The starting design is a nanobody modelled against one face of a DUF6894 domain-containing protein from an unclassified Methylobacterium.

Target: MPTRYRFDLEDDRTVFRDEIGVETDDLDHAIAQAVSAIDELRFIGVTRTLYIGWHLVICDDSGTELRRVRL

Starting nanobody, numbered sequentially: QVQLVESGGGSVQAGGSLRLSCAASGSVFLNGGAGWYRQAPGKQRELVAAIASDGFALYADFVKGRFTISRDNAKNTVYLQMNSLKPEDTAVYYCKAVLSPPDNPGIASPYWGQGTQVTVSS

Structure prediction before any mutation:
């Protein structure tokens, strides 16, 4: 059953909240796509260090943290 | 010959808007990230905005919600909508994008466009 999640980016000082969210029935696949997007931006030269040491934080619609992926 | 060609630059009064376009030419397609950079006289080239192939976008802090990057993968085109322009936005704007040939999509390389001038008058 598809569920809506929020994919936030954060480090120890900054949080970028995902205001739109992601609707998926395969959360592992959605996380892999998010990581791939960041890798694409690193490759085009935003910086190779883009979001190094940050976390991708996945929350449900109530704001409960479900997963945390180091970037 | 593979090229990225920017268009839509020009002169505008402060507070005005411009839309930049960047189209790939040759037998290639967008296959990765794309972005807009700018360079003002005497300054280093700096990132303005970048967008991943799935639409995830990042913006430099100075953009502050005034610009929007977008892409149309079917048209091999990247756009930058620039609103509320300031004289400080005066620069040459460069497109950068990852392109692949259709017969070998595993070869993906970044290319720069030639640049388009944006001039914002007080």
């Amino acid at each position: 059953m598809p569920t809506r999640y929020r994919f936030d980016l954060e480090d120890d000082r900054t949080v970028f909240r995902d205001e739109i969210g992601v609707e998926t029935d395969d959360l592992d696949h959605a996380i892999a796509q998010a990581v791939s997007a960041i890798d694409e931006l690193r490759f085009i030269g935003v910086t190779r260090t883009l979001y190094i040491g940050w976390h991708l934080v996945i929350c449900d619609d109530s704001g409960t943290e479900l997963r945390r992926v180091r970037l | 010959q593979v090229q990225l060609v920017e268009s839509g630059g020009g002169s505008v009064q402060a507070g005005g808007s411009l839309r930049l376009s960047c189209a790939a030419s040759g037998s290639v397609f967008l296959n990765g990230g794309a972005g807009w950079y700018r360079q003002a006289p005497g300054k280093q080239r700096e990132l303005v905005a970048a967008i991943a192939s799935d639409g995830f976008a990042l913006y430099a802090d100075f953009v502050k919600g005034r610009f929007t990057i977008s892409r149309d993968n079917a048209k091999n085109t990247v756009y930058l909508q620039m609103n509320s322009l300031k004289p400080e936005d005066t620069a040459v704007y460069y497109c950068k994008a990852v392109l692949s040939p259709p017969d070998n999509p595993g070869i993906a390389s970044p290319y720069w466009g030639q640049g388009t001038q944006v001039t914002v008058s007080s």

CDR2 lies along a target helix: binder Ala52, Phe56 and Leu58 gather around target Leu41, and binder Ser53 hydrogen-bonds to target Glu40. Binder Tyr37 and Lys96 hydrogen-bond to the backbone of target Ile44, while CDR3 covers target Phe43. All structures and outcomes here are predicted, not measured.

## Trial 1: p.Ala52His

Binder Ala52 in CDR2 rests against target Ala37, Glu40 and Leu41. Compared with the starting design, the p.Ala52His binder shows a predicted loss of affinity. No reliable pose emerges, probably because the imidazole ring needs more room than the helix leaves.

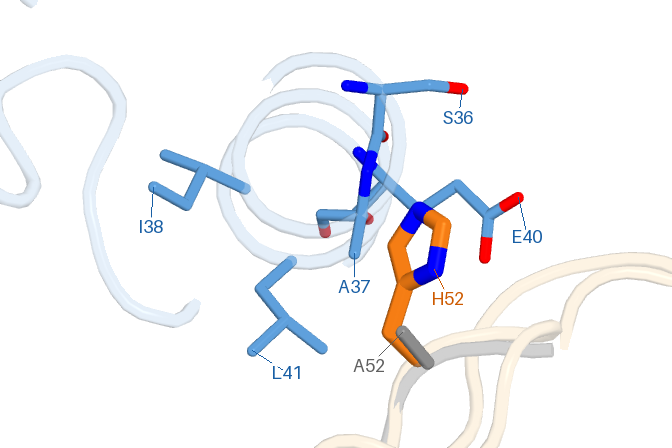
p.Ala52His overlaid on the earlier pose near target Ala37, Glu40 and Leu41, with the old side chain gray, the new one orange and target residues blue. Here and below, any dashes link polar atoms that lie close in one sampled model; some don't hold up in repeat predictions, and the text doesn't count them.

## Trial 2: p.Ser100Ala

Ser100 in CDR3 has no consistent target contact. In the model, the change seems to do essentially nothing. Alanine makes no lasting contact either, so the hydroxyl appears dispensable.

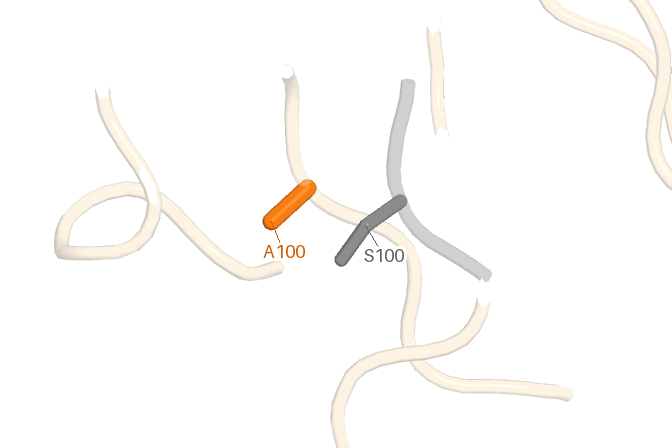
p.Ser100Ala, with no target residue close enough to draw.

## Trial 3: p.Gly35Thr

Gly35 in CDR1 just grazes target Ile44. Predicted affinity after p.Gly35Thr is sharply reduced. The placement becomes uncertain; a branched side chain plausibly crowds Ile44.

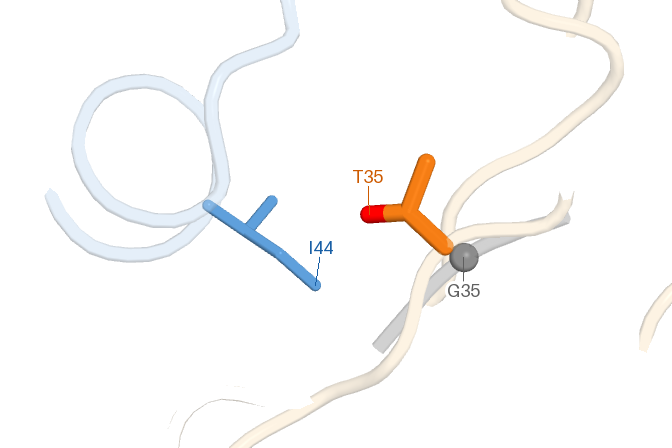
p.Gly35Thr overlaid on the earlier pose beside target Ile44.

## Trial 4: p.Ala97Val

Ala97 in CDR3 does not steadily engage the target. Carrying p.Ala97Val, the nanobody is expected to bind like the current lead. Valine finds no regular partner either, so its extra bulk apparently adds nothing.

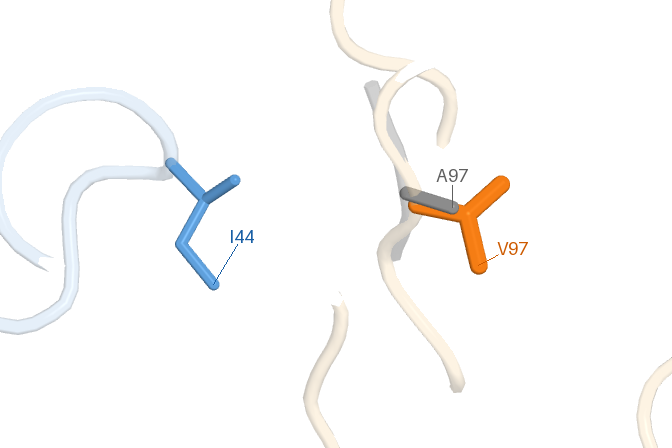
p.Ala97Val with target Ile44.

## Trial 5: p.Gly33Tyr

Gly33 in CDR1 lightly touches target Glu40 and Ile44. The affinity prediction for p.Gly33Tyr is a decline from the current lead. No dependable pose results, suggesting that this close approach cannot accommodate a ring.

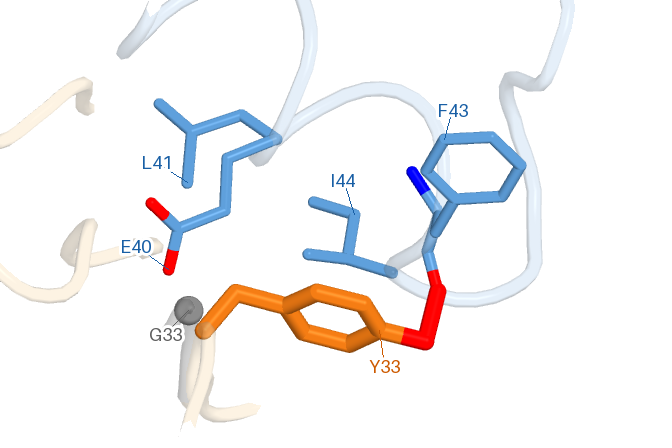
p.Gly33Tyr near target Glu40, Leu41, Phe43 and Ile44.

## Trial 6: p.Gly32His

The neighbouring Gly32 brushes target Glu40. Against the current lead, the p.Gly32His binder loses predicted affinity. Its docking is unresolved, and the loop may need glycine's small size or backbone freedom.

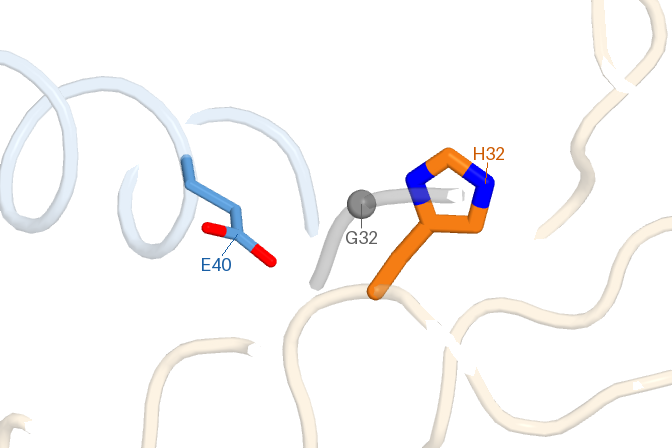
p.Gly32His beside target Glu40.

## Trial 7: p.Gly33Leu

Gly33, at the edge of target Glu40 and Ile44, now becomes an aliphatic residue. The change seems to hurt modelled binding badly. There is no convincing pose, so hydrophobicity apparently cannot compensate for crowding near Ile44.

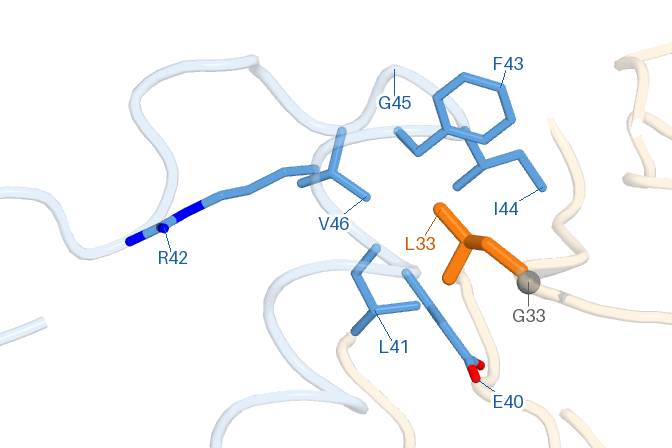
p.Gly33Leu overlaid on the earlier pose beside target Glu40 through Val46.

## Trial 8: p.Leu58Val

Binder Leu58 in CDR2 sits against target Leu41 and Tyr51. Computed affinity after p.Leu58Val is reduced. The complex has no trustworthy arrangement, perhaps because the shorter valine cannot reach those hydrophobic partners.

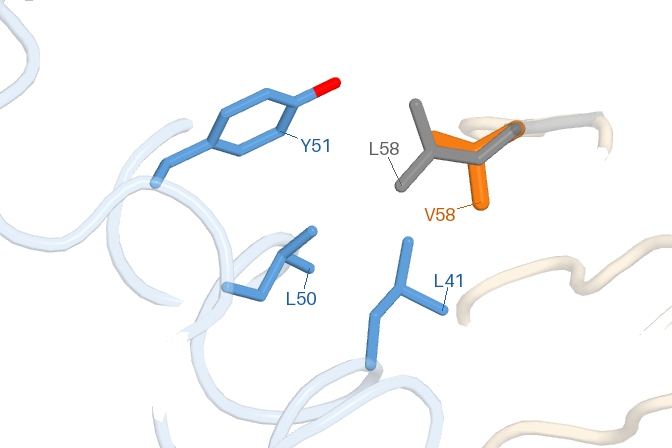
p.Leu58Val overlaid on the earlier pose near target Leu41, Leu50 and Tyr51.

## Trial 9: p.Gly33Asn

Here a polar amide replaces Gly33, which skims target Glu40 and Ile44. Carrying it, the nanobody is predicted to bind worse than the current lead, again without a settled pose. Aromatic, aliphatic and polar replacements all lose ground, which points to a need for glycine's compactness or flexibility.

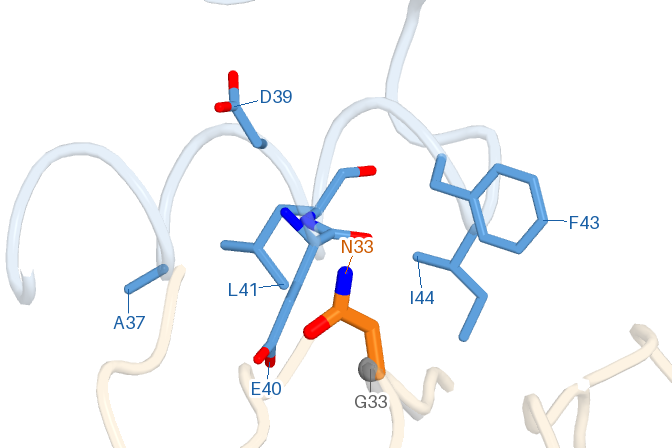
p.Gly33Asn overlaid on the earlier pose near target Ala37, Glu40, Leu41 and Ile44.

## Trial 10: p.Ser53Tyr

Ser53 in CDR2 hydrogen-bonds to target Glu40 through both backbone and side chain. The affinity forecast for p.Ser53Tyr falls below the current lead. No clear pose remains. Tyrosine keeps a hydroxyl, but probably holds it too far out to replace serine's.

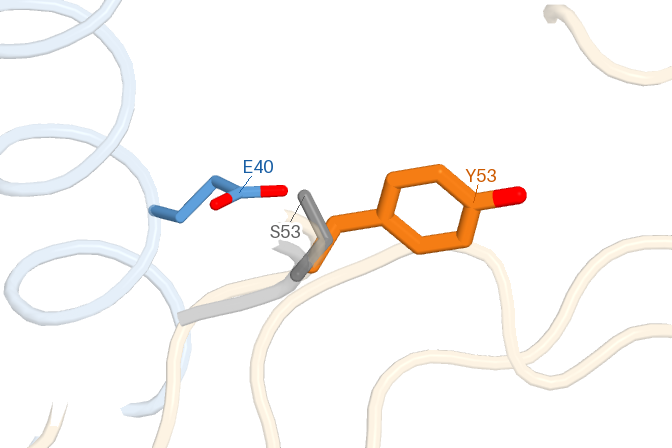
p.Ser53Tyr beside target Glu40.

## Trial 11: p.Asp54Ser

Asp54 in CDR2 makes only glancing contact with target Gln33 and Ala37. Relative to the current lead, the p.Asp54Ser binder shows a large predicted gain in affinity, and it becomes the current lead.

Ser54 merely grazes target Ala37, but contacts shift elsewhere. Binder Leu47 picks up target Phe16, and binder Phe56 gains target Phe7 and Asp18. Binder Phe56 and Leu58 leave target Leu41, and binder Val98 leaves target Phe43. Removing a negative charge near an acidic surface, which includes target Glu40, may let the nanobody settle toward the target's strands. Serine's own contacts do not explain the gain.

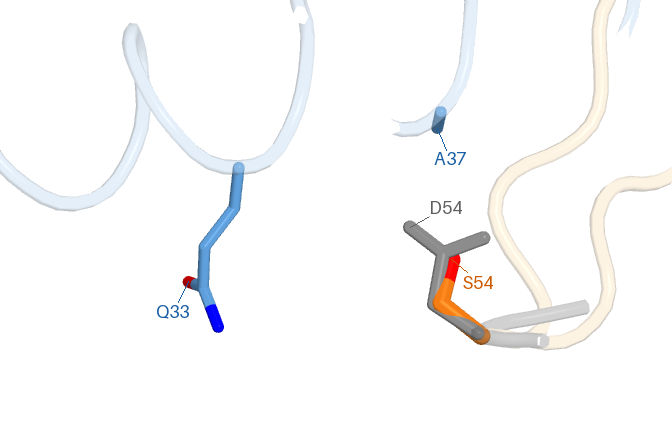
p.Asp54Ser near target Gln33 and Ala37.

## Trial 12: p.Tyr59Gln

In the current lead, Tyr59 of CDR2 forms a backbone-to-backbone hydrogen bond with target Arg17 and leans on target Glu19. The change to glutamine seems to help predicted binding, and it is carried forward with Ser54.

Gln59 keeps both interactions. Binder Asp61 now meets target Val15 and Arg17, and binder Lys96 adds a hydrogen bond to the backbone of target Phe43, while binder Gly65 loses its backbone hydrogen bond to target Glu19. A slimmer, flexible side chain may let the framework lie closer along the target strand.

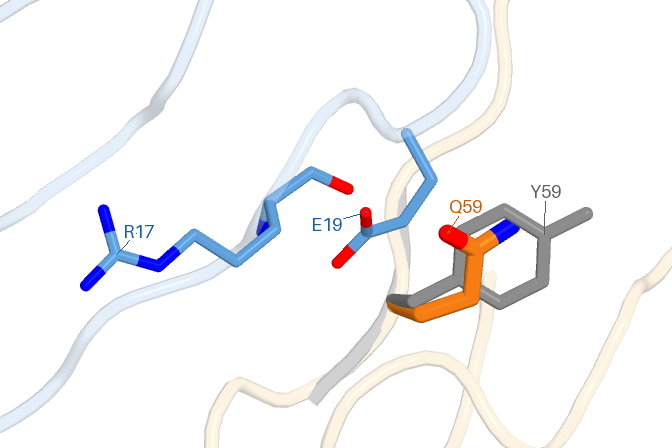
p.Tyr59Gln with target Arg17 and Glu19.

## Trial 13: p.Ala52Tyr

Binder Ala52 now nestles against target Ala37 and Leu41. Modelled affinity after p.Ala52Tyr is greatly reduced. No credible pose is found; as with histidine, the ring probably cannot fit against the helix.

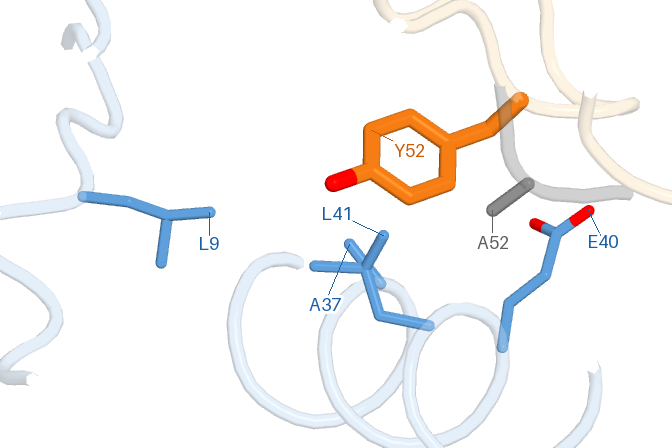
p.Ala52Tyr near target Leu9, Ala37, Glu40 and Leu41.

## Trial 14: p.Ile51Phe

Ile51 in CDR2 has only marginal contact with target Leu41. Carrying p.Ile51Phe, the nanobody is expected to bind worse than the current lead. Phenylalanine is just as peripheral, and binder Gly33 gains a backbone hydrogen bond to target Glu40. These contacts do not explain the loss, though the rigid ring might disturb the nanobody's own packing.

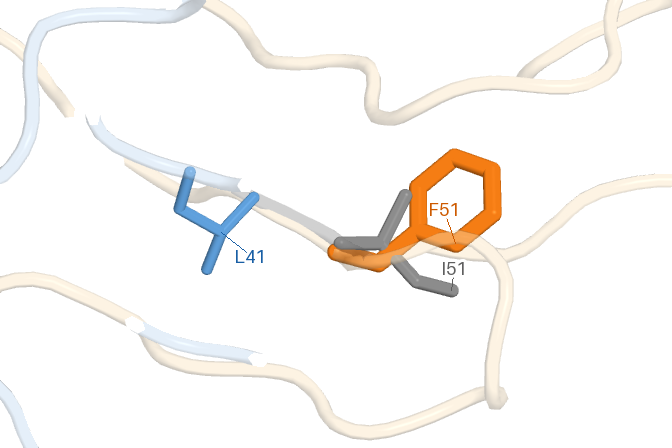
p.Ile51Phe near target Leu41.

## Trial 15: p.Leu58Phe

Binder Leu58 now lies against target Leu9, Phe16 and Asp18. The affinity prediction for p.Leu58Phe is a steep decline from the current lead.

Phe58 keeps target Leu9 and Phe16 and trades Asp18 for Ile38 and Leu41. Binder Phe56 loses target Asp18 and Ile38 and gains Val22 and Ala34, while binder Gly33 hydrogen-bonds to target Glu40 through its backbone. The larger ring seems to displace Phe56, so the new hydrophobic contacts may come at the cost of overall fit.

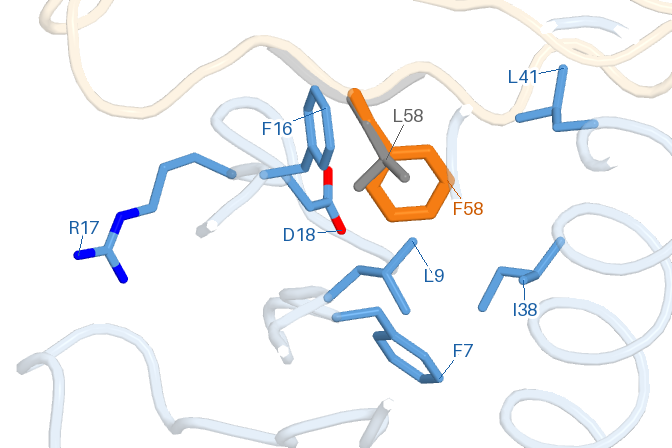
p.Leu58Phe among target Leu9, Phe16, Asp18, Ile38 and Leu41.

## Trial 16: p.Leu58Val

Valine is tried again at position 58, this time with leucine contacting target Leu9, Phe16 and Asp18. Compared with the current lead, this binder shows a predicted loss of affinity.

Val58 touches target Phe16 and Arg17 but misses Leu9 and Asp18. Binder Phe56 swaps target Ile38 for Leu41, binder Ala50 loses target Leu41, and binder Ala52 gains target Glu40. Valine appears to underfill a space that phenylalanine overfills.

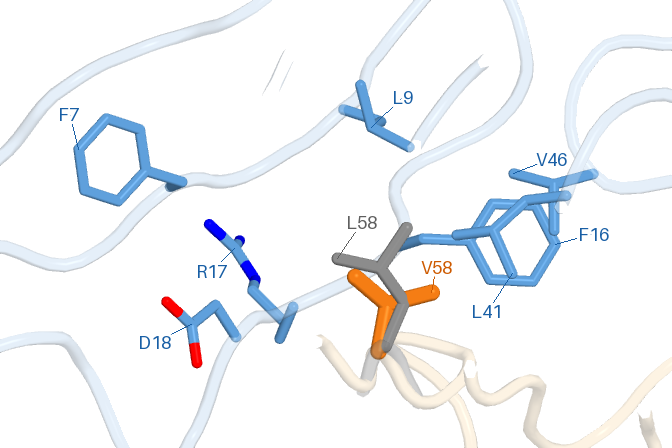
p.Leu58Val near target Leu9, Phe16, Arg17 and Asp18.

## Trial 17: p.Ile51Met

Binder Ile51, on the fringe of target Leu41, becomes methionine. The change seems to leave predicted binding about the same, and isoleucine stays. Met51 makes the same faint contact, and its flexible chain may adapt where phenylalanine's ring cannot.

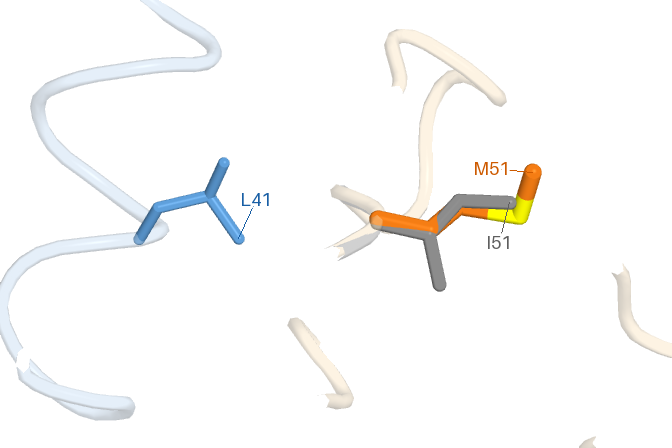
p.Ile51Met near target Leu41.

## Trial 18: p.Ala52Ile

A branched aliphatic residue replaces binder Ala52 against target Ala37 and Leu41. Computed affinity after p.Ala52Ile is much reduced.

Ile52 keeps both partners and adds target Glu40, while binder Leu58 gains target Arg17 and binder Val98 gains target Ile44. However, binder Ala50 loses target Leu41, binder Phe56 loses target Ile38, and binder Lys96 loses its hydrogen bond to target Phe43. As with histidine and tyrosine, extra bulk here probably spoils the close fit to the helix.

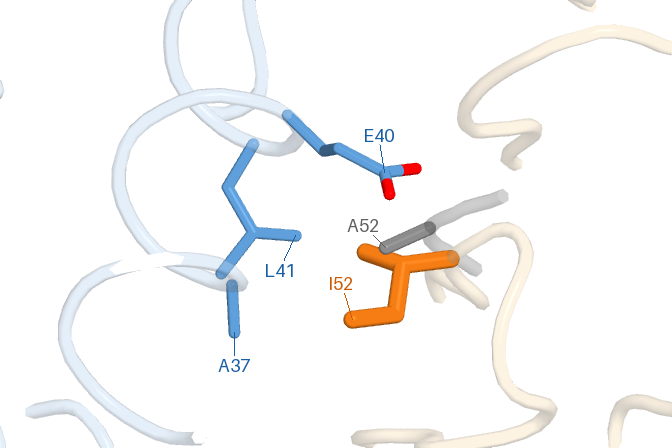
p.Ala52Ile against target Ala37, Glu40 and Leu41.

## The final design

The best design overall is p.Asp54Ser/p.Tyr59Gln, with a confidently modelled interface and far better predicted binding than the start.

Final sequence: QVQLVESGGGSVQAGGSLRLSCAASGSVFLNGGAGWYRQAPGKQRELVAAIASSGFALQADFVKGRFTISRDNAKNTVYLQMNSLKPEDTAVYYCKAVLSPPDNPGIASPYWGQGTQVTVSS

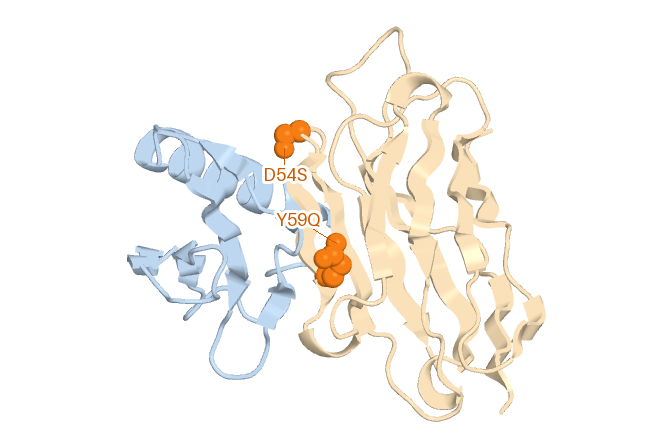
The final complex, with the target pale blue, the binder pale orange and the mutated side chains as orange spheres.

The predictions favor small binder residues facing the target helix: Ala50 and Ala52 against target Leu41, Ser53 hydrogen-bonding to target Glu40, and glycines at 32, 33 and 35. At binder position 54, they prefer neutral serine to aspartate.

Larger hydrophobic residues fit between the helix and strands. Binder Phe56 covers target Phe7, Asp18, Ala37 and Ile38, and binder Leu58 meets target Leu9, Phe16 and Asp18, with leucine preferred to both valine and phenylalanine. Binder Leu47 and Ala60 also contact target Phe16.

Polar contacts hold the edges. Binder Gln59, favored over tyrosine, and Asp61 pair backbones with target Arg17 and Val15 respectively, and Asp61 forms a salt bridge with Arg17. Binder Tyr37 and Lys96 hydrogen-bond to the backbone of target Ile44, with Lys96 also reaching Phe43.

The conservative mutations at binder positions 51, 97 and 100 bring no predicted benefit. The models argue against a ring at 51 or 58 and, most consistently, against added bulk at 32, 33, 35, 52 or 53.